Mutating an antibody Fv against an Icd-like protein

The starting design is an antibody Fv that sits against the strands of its target, the host cell division inhibitor Icd-like protein from Enterobacterales. Every structure and binding outcome here is predicted from a modeled interface, not measured.

Target: MSDHTTPLTGRNSLTPNKFTWRFLAVSRSDRNAKPCRMSVEAPTECEARQVLAPHFILSLAARLPVQEATHA

Starting design: VH: EVQLLESGGGLVQPGGSLRLSCAASGFSLSTNDMSWVRQAPGKGLEWVSAIFVELGLTYYADSVKGRFTISRDNSKNTLYLQMNSLRAEDTAVYYCVKYSASGSEYFQFAYDSWGRGTTVTVSS VL: QSVLTQPPSVSEAPGQRVTIACSGSSSNFDDYDVSWYQQLPGKAPTLLIYYNSYRASGVSDRFSGSKSGTSASLAISGLQSEDEADYYCAAEGDDPTDIVFGGGTKVTVL

Folding the sequences together gives this model.
Amino acid sequence: MSDHTTPLTGRNSLTPNKFTWRFLAVSRSDRNAKPCRMSVEAPTECEARQVLAPHFILSLAARLPVQEATHA
Amino acid sequence: EVQLLESGGGLVQPGGSLRLSCAASGFSLSTNDMSWVRQAPGKGLEWVSAIFVELGLTYYADSVKGRFTISRDNSKNTLYLQMNSLRAEDTAVYYCVKYSASGSEYFQFAYDSWGRGTTVTVSS
Amino acid sequence: QSVLTQPPSVSEAPGQRVTIACSGSSSNFDDYDVSWYQQLPGKAPTLLIYYNSYRASGVSDRFSGSKSGTSASLAISGLQSEDEADYYCAAEGDDPTDIVFGGGTKVTVL
Repeated sequence: MSDHTTPLTGRNSLTPNKFTWRFLAVSRSDRNAKPCRMSVEAPTECEARQVLAPHFILSLAARLPVQEATHA
Repeated sequence: EVQLLESGGGLVQPGGSLRLSCAASGFSLSTNDMSWVRQAPGKGLEWVSAIFVELGLTYYADSVKGRFTISRDNSKNTLYLQMNSLRAEDTAVYYCVKYSASGSEYFQFAYDSWGRGTTVTVSS
Repeated sequence: QSVLTQPPSVSEAPGQRVTIACSGSSSNFDDYDVSWYQQLPGKAPTLLIYYNSYRASGVSDRFSGSKSGTSASLAISGLQSEDEADYYCAAEGDDPTDIVFGGGTKVTVL
């Protein structure tokens, strides 16, 4: 169910300090490919980048609140 | 405080060239993405070009591709737009703009700082 | 997005509320985040709203943004004479390195 480890925070833990990190991403194997938008939920930019950086060159495009699931 | 100051605009004949400069302060061009946006007289805003530092790539609107070159000099913290083969339709106020970056709790891919603009007039 | 459509102008009396629609042409407009810019006469644009509904630093809470489906909206409540300006919506283009602006909406305070 929750296979992902929830990070512990040093603050009161009343509000999560995760973000949605959005990147412009270009494949490392095809620099002529069109950039695409990619999103990762993580506590820090560094952790978000670790998810994508093996395959992509990244440009930070947003740091956003984590979205609660809503059916729009 | 972020400030952007454009210069280098002026009157030029069709086919001519100009180089616009944008002196930046309050942040580093070495770690921040930038664009040029222009506005023809009485018209709306039009994106012209962008430089993405971490991608190491530059992008251009189709209307200027091959004629304009965006660049930067990090030692002077200055962004440039070299405009060659100018046409009457390039007449506009040119704004230097900064993309939002990780300096606030939330941000998105938007232009959070604008220069005052520099006017380019291409006329016979 | 390739085109963002805004009404060319809106007018209201002081103290009233105006809304400005911004419609995307793409079927996946819901995936794009909208920003709004104010351009006072003779001035450079300034950022009002980012991520559909978040106000930029220093922006009055009289300004609010929303987005639903293929449409985004900027609302100005308590309209004041200093709100007379052109307002632009913006979103990423078909290439996410591009920013596409709407055509702009002139707000007139009667």

HC and LC denote the binder's heavy and light chains, each numbered sequentially. In CDR-H3, HC F107 and F109 pair backbone to backbone with target R63 and A61, while HC Y106 rests on target F19, L64 and P65. In CDR-H2, HC L55 covers target V26 and I57 through S59, and HC E54 forms a salt bridge with target R49. LC Y51 lies against target L64 and P65, and LC D33, E92 and D95 pair with target R22, R37 and K34, respectively. This is the first working design.

1. LC Y51W/T97G underperforms the working design in silico and is dropped. Beforehand, LC Y51 in CDR-L2 meets target L64 and P65, and LC T97 in CDR-L3 meets target P35. The mutant cannot be placed reliably on the target. The larger ring may fit poorly, or glycine may loosen CDR-L3.

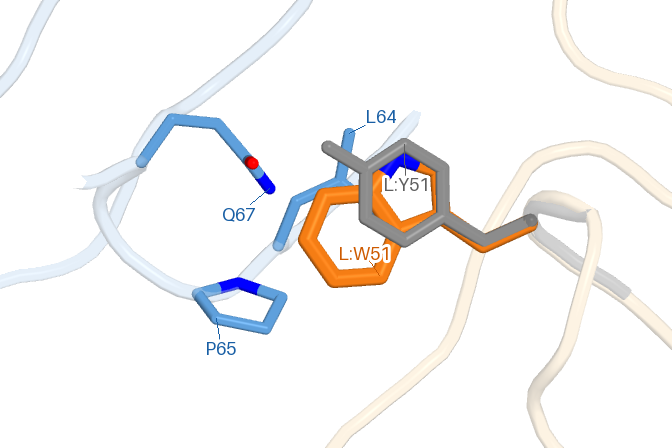
LC Y51W overlaid on the earlier design's pose near target L64, P65 and Q67, with the old side chain gray, the new one orange and target residues blue. Each close-up shows one of several predicted models, with close polar atoms joined by dashes; some don't hold up in repeat predictions, and the text doesn't count them.

2. HC Y106T with LC Y51E is expected to be a weaker binder and is not kept. Both tyrosines lie on target L64 and P65, whereas the threonine only grazes target R63 and the glutamate finds no lasting partner. The backbone hydrogen bonds from HC F107 and F109 also disappear, suggesting that aromatic cover of this nonpolar patch helps hold CDR-H3 in place.

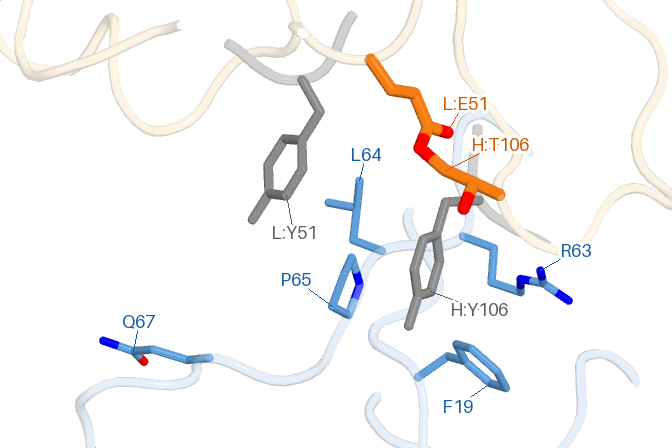
HC Y106T and LC Y51E beside target F19, R63, L64 and P65.

3. HC F107D with LC Y32D comes out behind in the prediction, so the working design stands. The phenylalanine's packing against target L60, A62 and R63 gives way to glancing contacts, as does the CDR-L1 tyrosine's against target R37. HC E105 also loses its hydrogen bond to target R63. Short, charged aspartates probably cannot replace the broad surfaces of these rings.

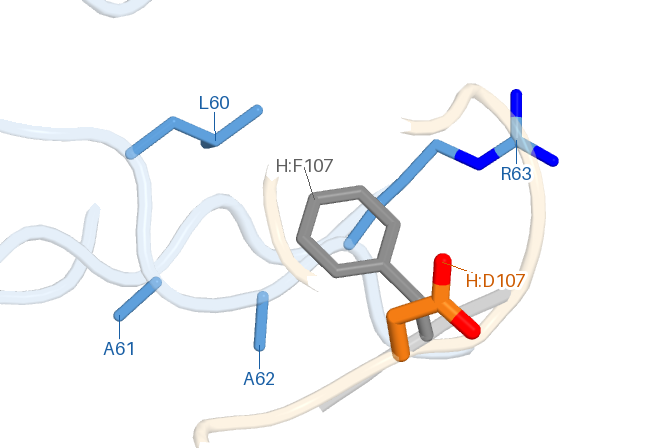
HC F107D with target L60, A61, A62 and R63.

4. HC S104D/E105P outperforms the working design in silico and replaces it. Both original CDR-H3 residues hydrogen-bond to target R63 through their backbones. The aspartate only brushes that arginine, but the proline keeps its bond and adds packing against target P16. Target R63 also gains a bond from the HC G103 backbone and contact with HC Y106. Proline may stiffen the loop favorably, although the two mutations are not tested apart.

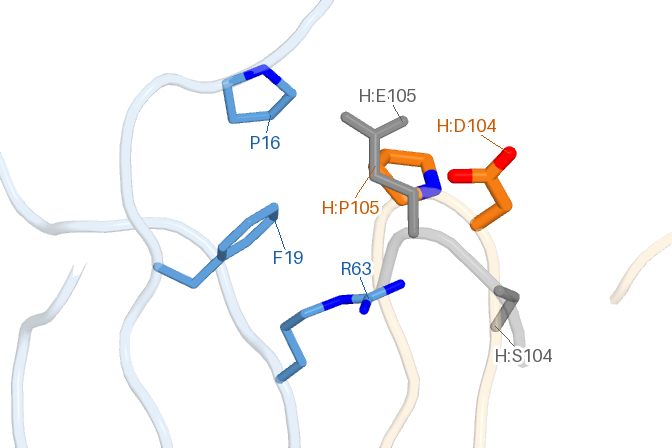
HC S104D/E105P near target P16, F19 and R63.

5. HC L55W with LC P96K is expected to be a far weaker binder and is discarded. In the working design, the leucine fits against target V26, I57, L58 and S59, and the CDR-L3 proline against target L24 and C36. No trustworthy bound arrangement emerges for the mutant. Tryptophan may crowd its site, while lysine brings positive charge to a largely nonpolar spot near target R37.

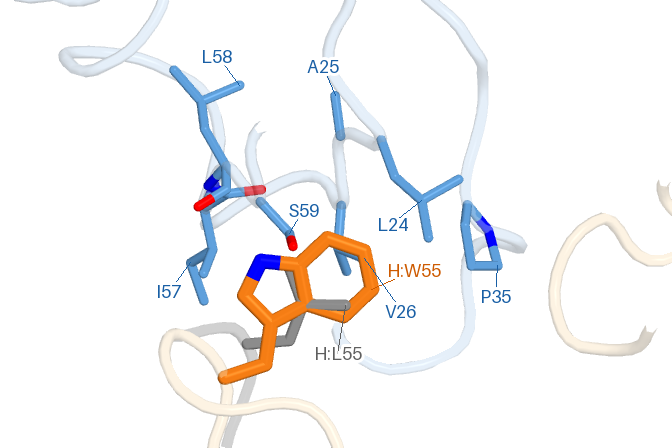
HC L55W among target L24, V26, I57, L58 and S59.

6. LC Y32P/P96V comes out about level in the prediction and is not adopted. Replacing the tyrosine removes its contact with target R37. The valine keeps the old proline's contacts with target L24 and C36 and also reaches P35 and R37, so a gain in one loop may offset a loss in the other.

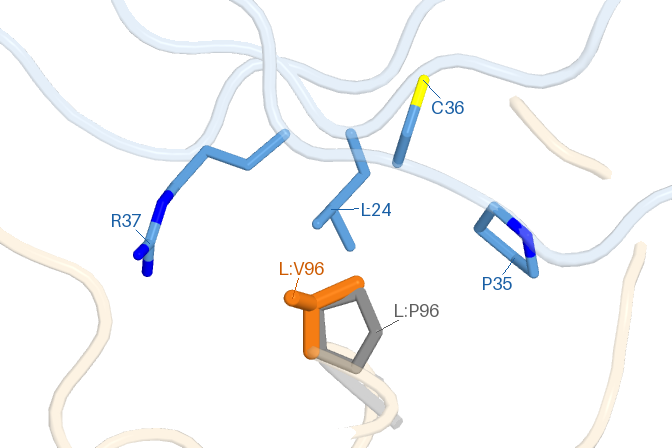
LC P96V beside target L24, P35, C36 and R37.

7. HC E54F with LC D31G underperforms in silico and is set aside. Phenylalanine still lies against target S59, but it cannot make the glutamate's salt bridge to target R49 or its hydrogen bond to the target L60 backbone. In CDR-L1, glycine gives up only a faint contact with target R37. The lost polar bonds are therefore the likelier cause.

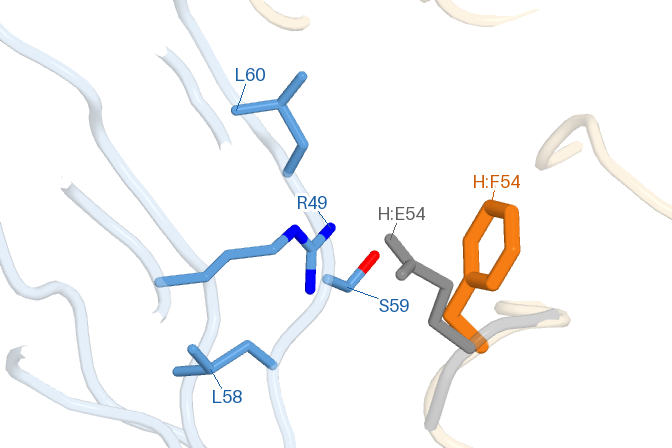
HC E54F with target R49, L58, S59 and L60.

8. HC A101I with LC Y54D leaves predicted binding about the same, and the working design stays. Marginal contacts vanish between the CDR-H3 alanine and target L60, and between the CDR-L2 tyrosine and target P65. Elsewhere, new HC packing on target L24, V26 and L60 may balance lost hydrogen bonds to target S59 and R63.

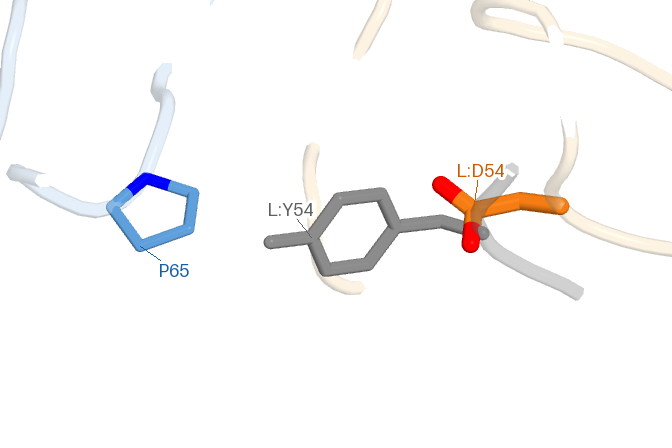
LC Y54D near target P65.

9. HC A101S/F107Y performs on a par with the working design in silico and is not carried forward. The serine has no consistent target contact. The tyrosine loses target L60 but retains packing on target A62 and R63, along with the backbone bond to R63. Either aromatic ring appears able to serve here.

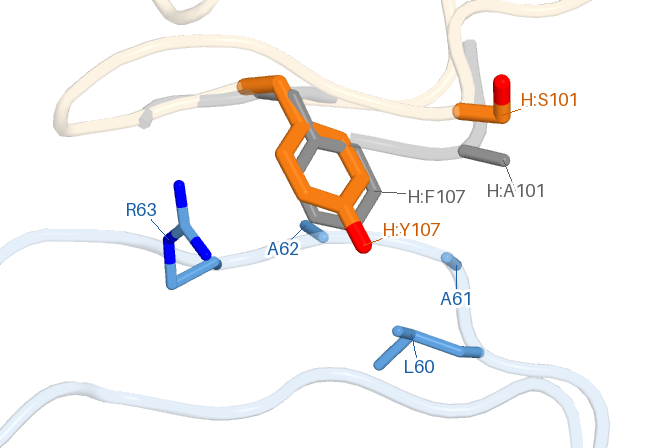
HC A101S/F107Y beside target L60 through R63.

10. HC A110T comes out ahead in the prediction and becomes the working design. Neither residue at this CDR-H3 position holds a contact with the target, so the effect is presumably indirect. HC D104 gains a salt bridge to target R63, HC L57 reaches target V26, and HC F109 trades target L24 for L60, while HC E54 loses its bond to target L60. The branched threonine may adjust the loop's shape.

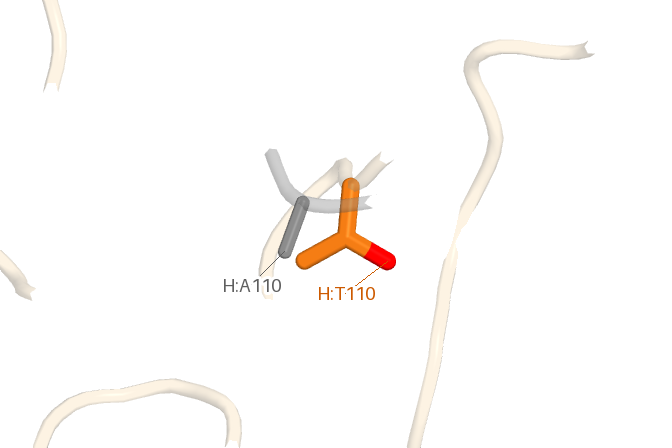
HC A110T, with no target residue close enough to draw.

11. HC L55I is expected to bind about as well as the working design, which keeps its leucine. Isoleucine holds on to target I57 and L58, gives up V26 and S59, and picks up L24. This hydrophobic patch seems to accept a differently branched side chain of the same size.

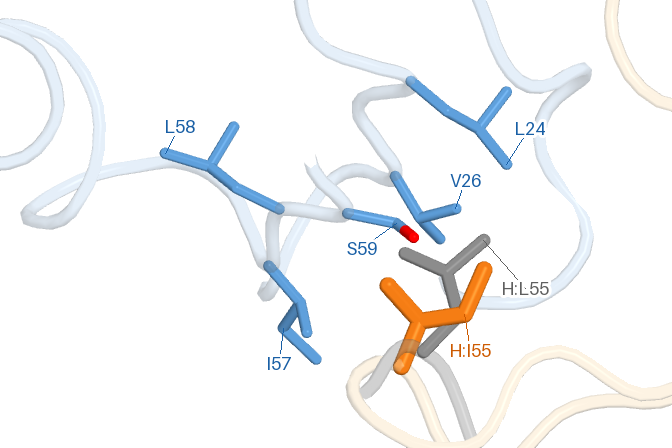
HC L55I among target L24, V26, I57, L58 and S59.

12. HC Y59H with LC P96A falls behind in the prediction and is dropped. Histidine loses the CDR-H2 tyrosine's contact with target P35. Alanine touches target P35 and R37 but lacks the proline's contacts with L24 and C36. HC P105 also loses its bond to target R63. The smaller side chains may cover this surface less fully.

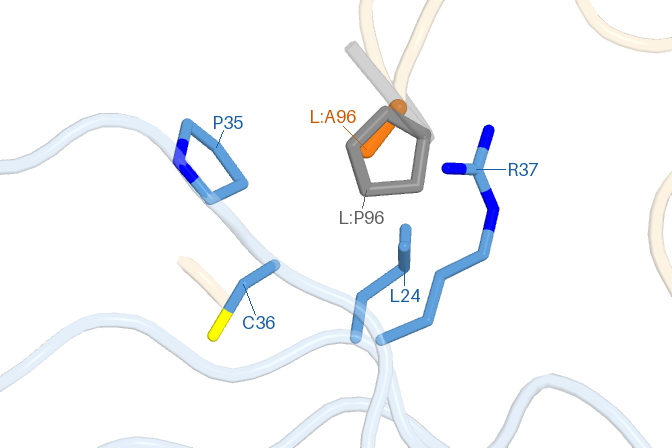
LC P96A near target L24, P35, C36 and R37.

13. HC Q108D with LC T97V is expected to be a weaker binder, leaving the working design unchanged. The CDR-H3 glutamine only skims target A61 and A62, whereas aspartate packs against A61 and pairs with its backbone. Valine, like threonine, meets target P35. However, HC Y106 shifts from target P16 and F19 toward L60 and A61, and HC P105 loses its bond to target R63. That rearrangement may outweigh the local gain.

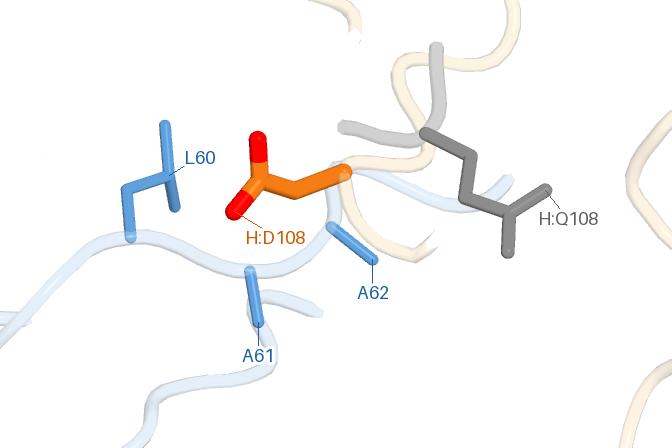
HC Q108D with target L60, A61 and A62.

14. HC Y106F makes little difference in silico, and tyrosine is retained. Both rings contact target P16, F19, L64 and P65, which suggests that the ring does the work and the hydroxyl adds little.

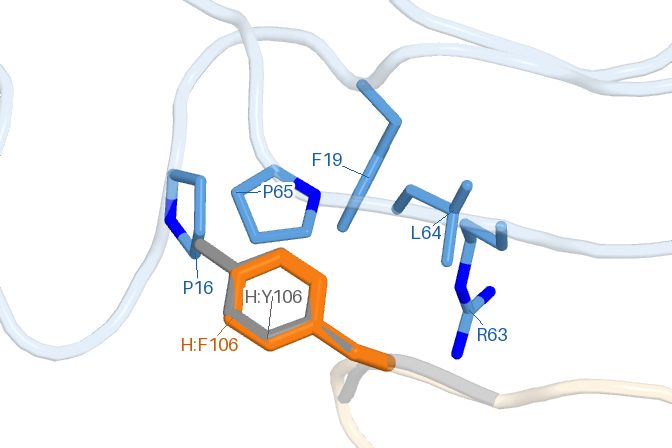
HC Y106F among target P16, F19, R63, L64 and P65.

15. HC A101S/Q108D is expected to be a stronger binder and becomes the working design. Serine, like alanine, makes no stable target contact, while aspartate exchanges the glutamine's faint contacts for packing on target L64. HC E54 regains its bond to target L60, and HC F109 returns from target L60 to L24. The salt bridges from HC D104 and LC D95 are lost, so the contacts do not clearly explain the gain. Each mutation appears earlier with another partner and no improvement, so context probably matters.

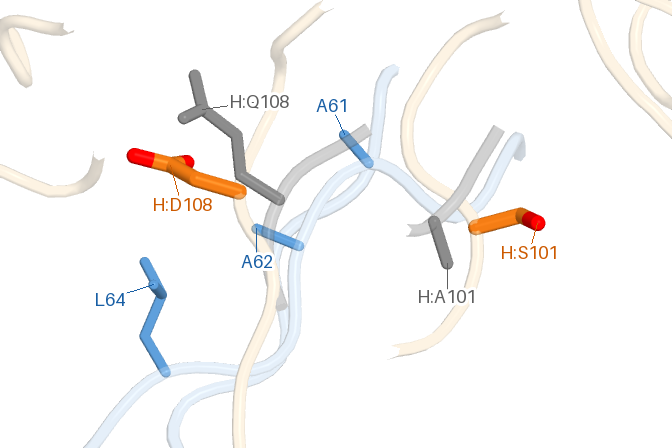
HC A101S/Q108D near target A61, A62 and L64.

The best design overall carries HC A101S/S104D/E105P/Q108D/A110T, all in CDR-H3, with the LC unchanged. It comes out far ahead of the starting design in the prediction, and its interface is modeled with confidence.

Final design: VH: EVQLLESGGGLVQPGGSLRLSCAASGFSLSTNDMSWVRQAPGKGLEWVSAIFVELGLTYYADSVKGRFTISRDNSKNTLYLQMNSLRAEDTAVYYCVKYSSSGDPYFDFTYDSWGRGTTVTVSS VL: QSVLTQPPSVSEAPGQRVTIACSGSSSNFDDYDVSWYQQLPGKAPTLLIYYNSYRASGVSDRFSGSKSGTSASLAISGLQSEDEADYYCAAEGDDPTDIVFGGGTKVTVL

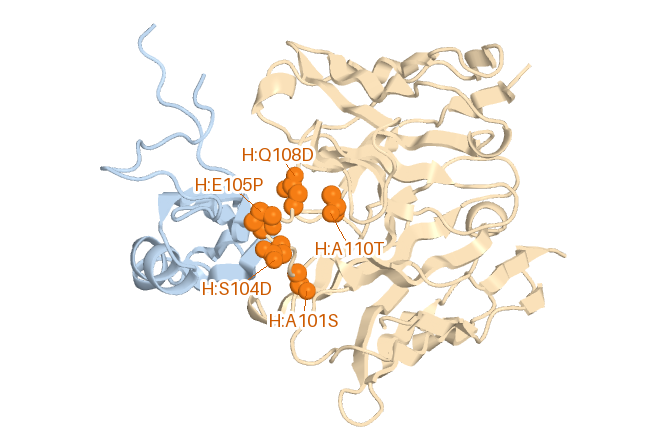
The final complex, with the target pale blue, the binder pale orange and side chains that differ from the start as orange spheres.

Against this target, the predictions favor a CDR-H3 that pairs its backbone with target A61 and R63 and covers the nearby surface with aromatic rings. Tyrosine or phenylalanine suits HC 106 and 107, alongside the unvaried HC F109. The gains come from the residues around those rings: HC D104 with P105, HC T110, and HC S101 with D108. Only threonine's benefit is seen in isolation.

Outside that loop, the predictions favor glutamate at HC 54 facing target R49, and leucine or isoleucine at HC 55. They also support keeping tyrosine at HC 59 and LC 51, a compact nonpolar residue such as proline or valine at LC 96, and threonine at LC 97. The acidic LC D33 and E92 retain their salt bridges, though neither is tested.

The predictions disfavor trading well-packed rings for small or acidic residues, removing the charge at HC 54, placing tryptophan at HC 55 or LC 51, and putting lysine or alanine at LC 96. Each of these cautions comes from a double mutant, so the cost of any one mutation remains uncertain.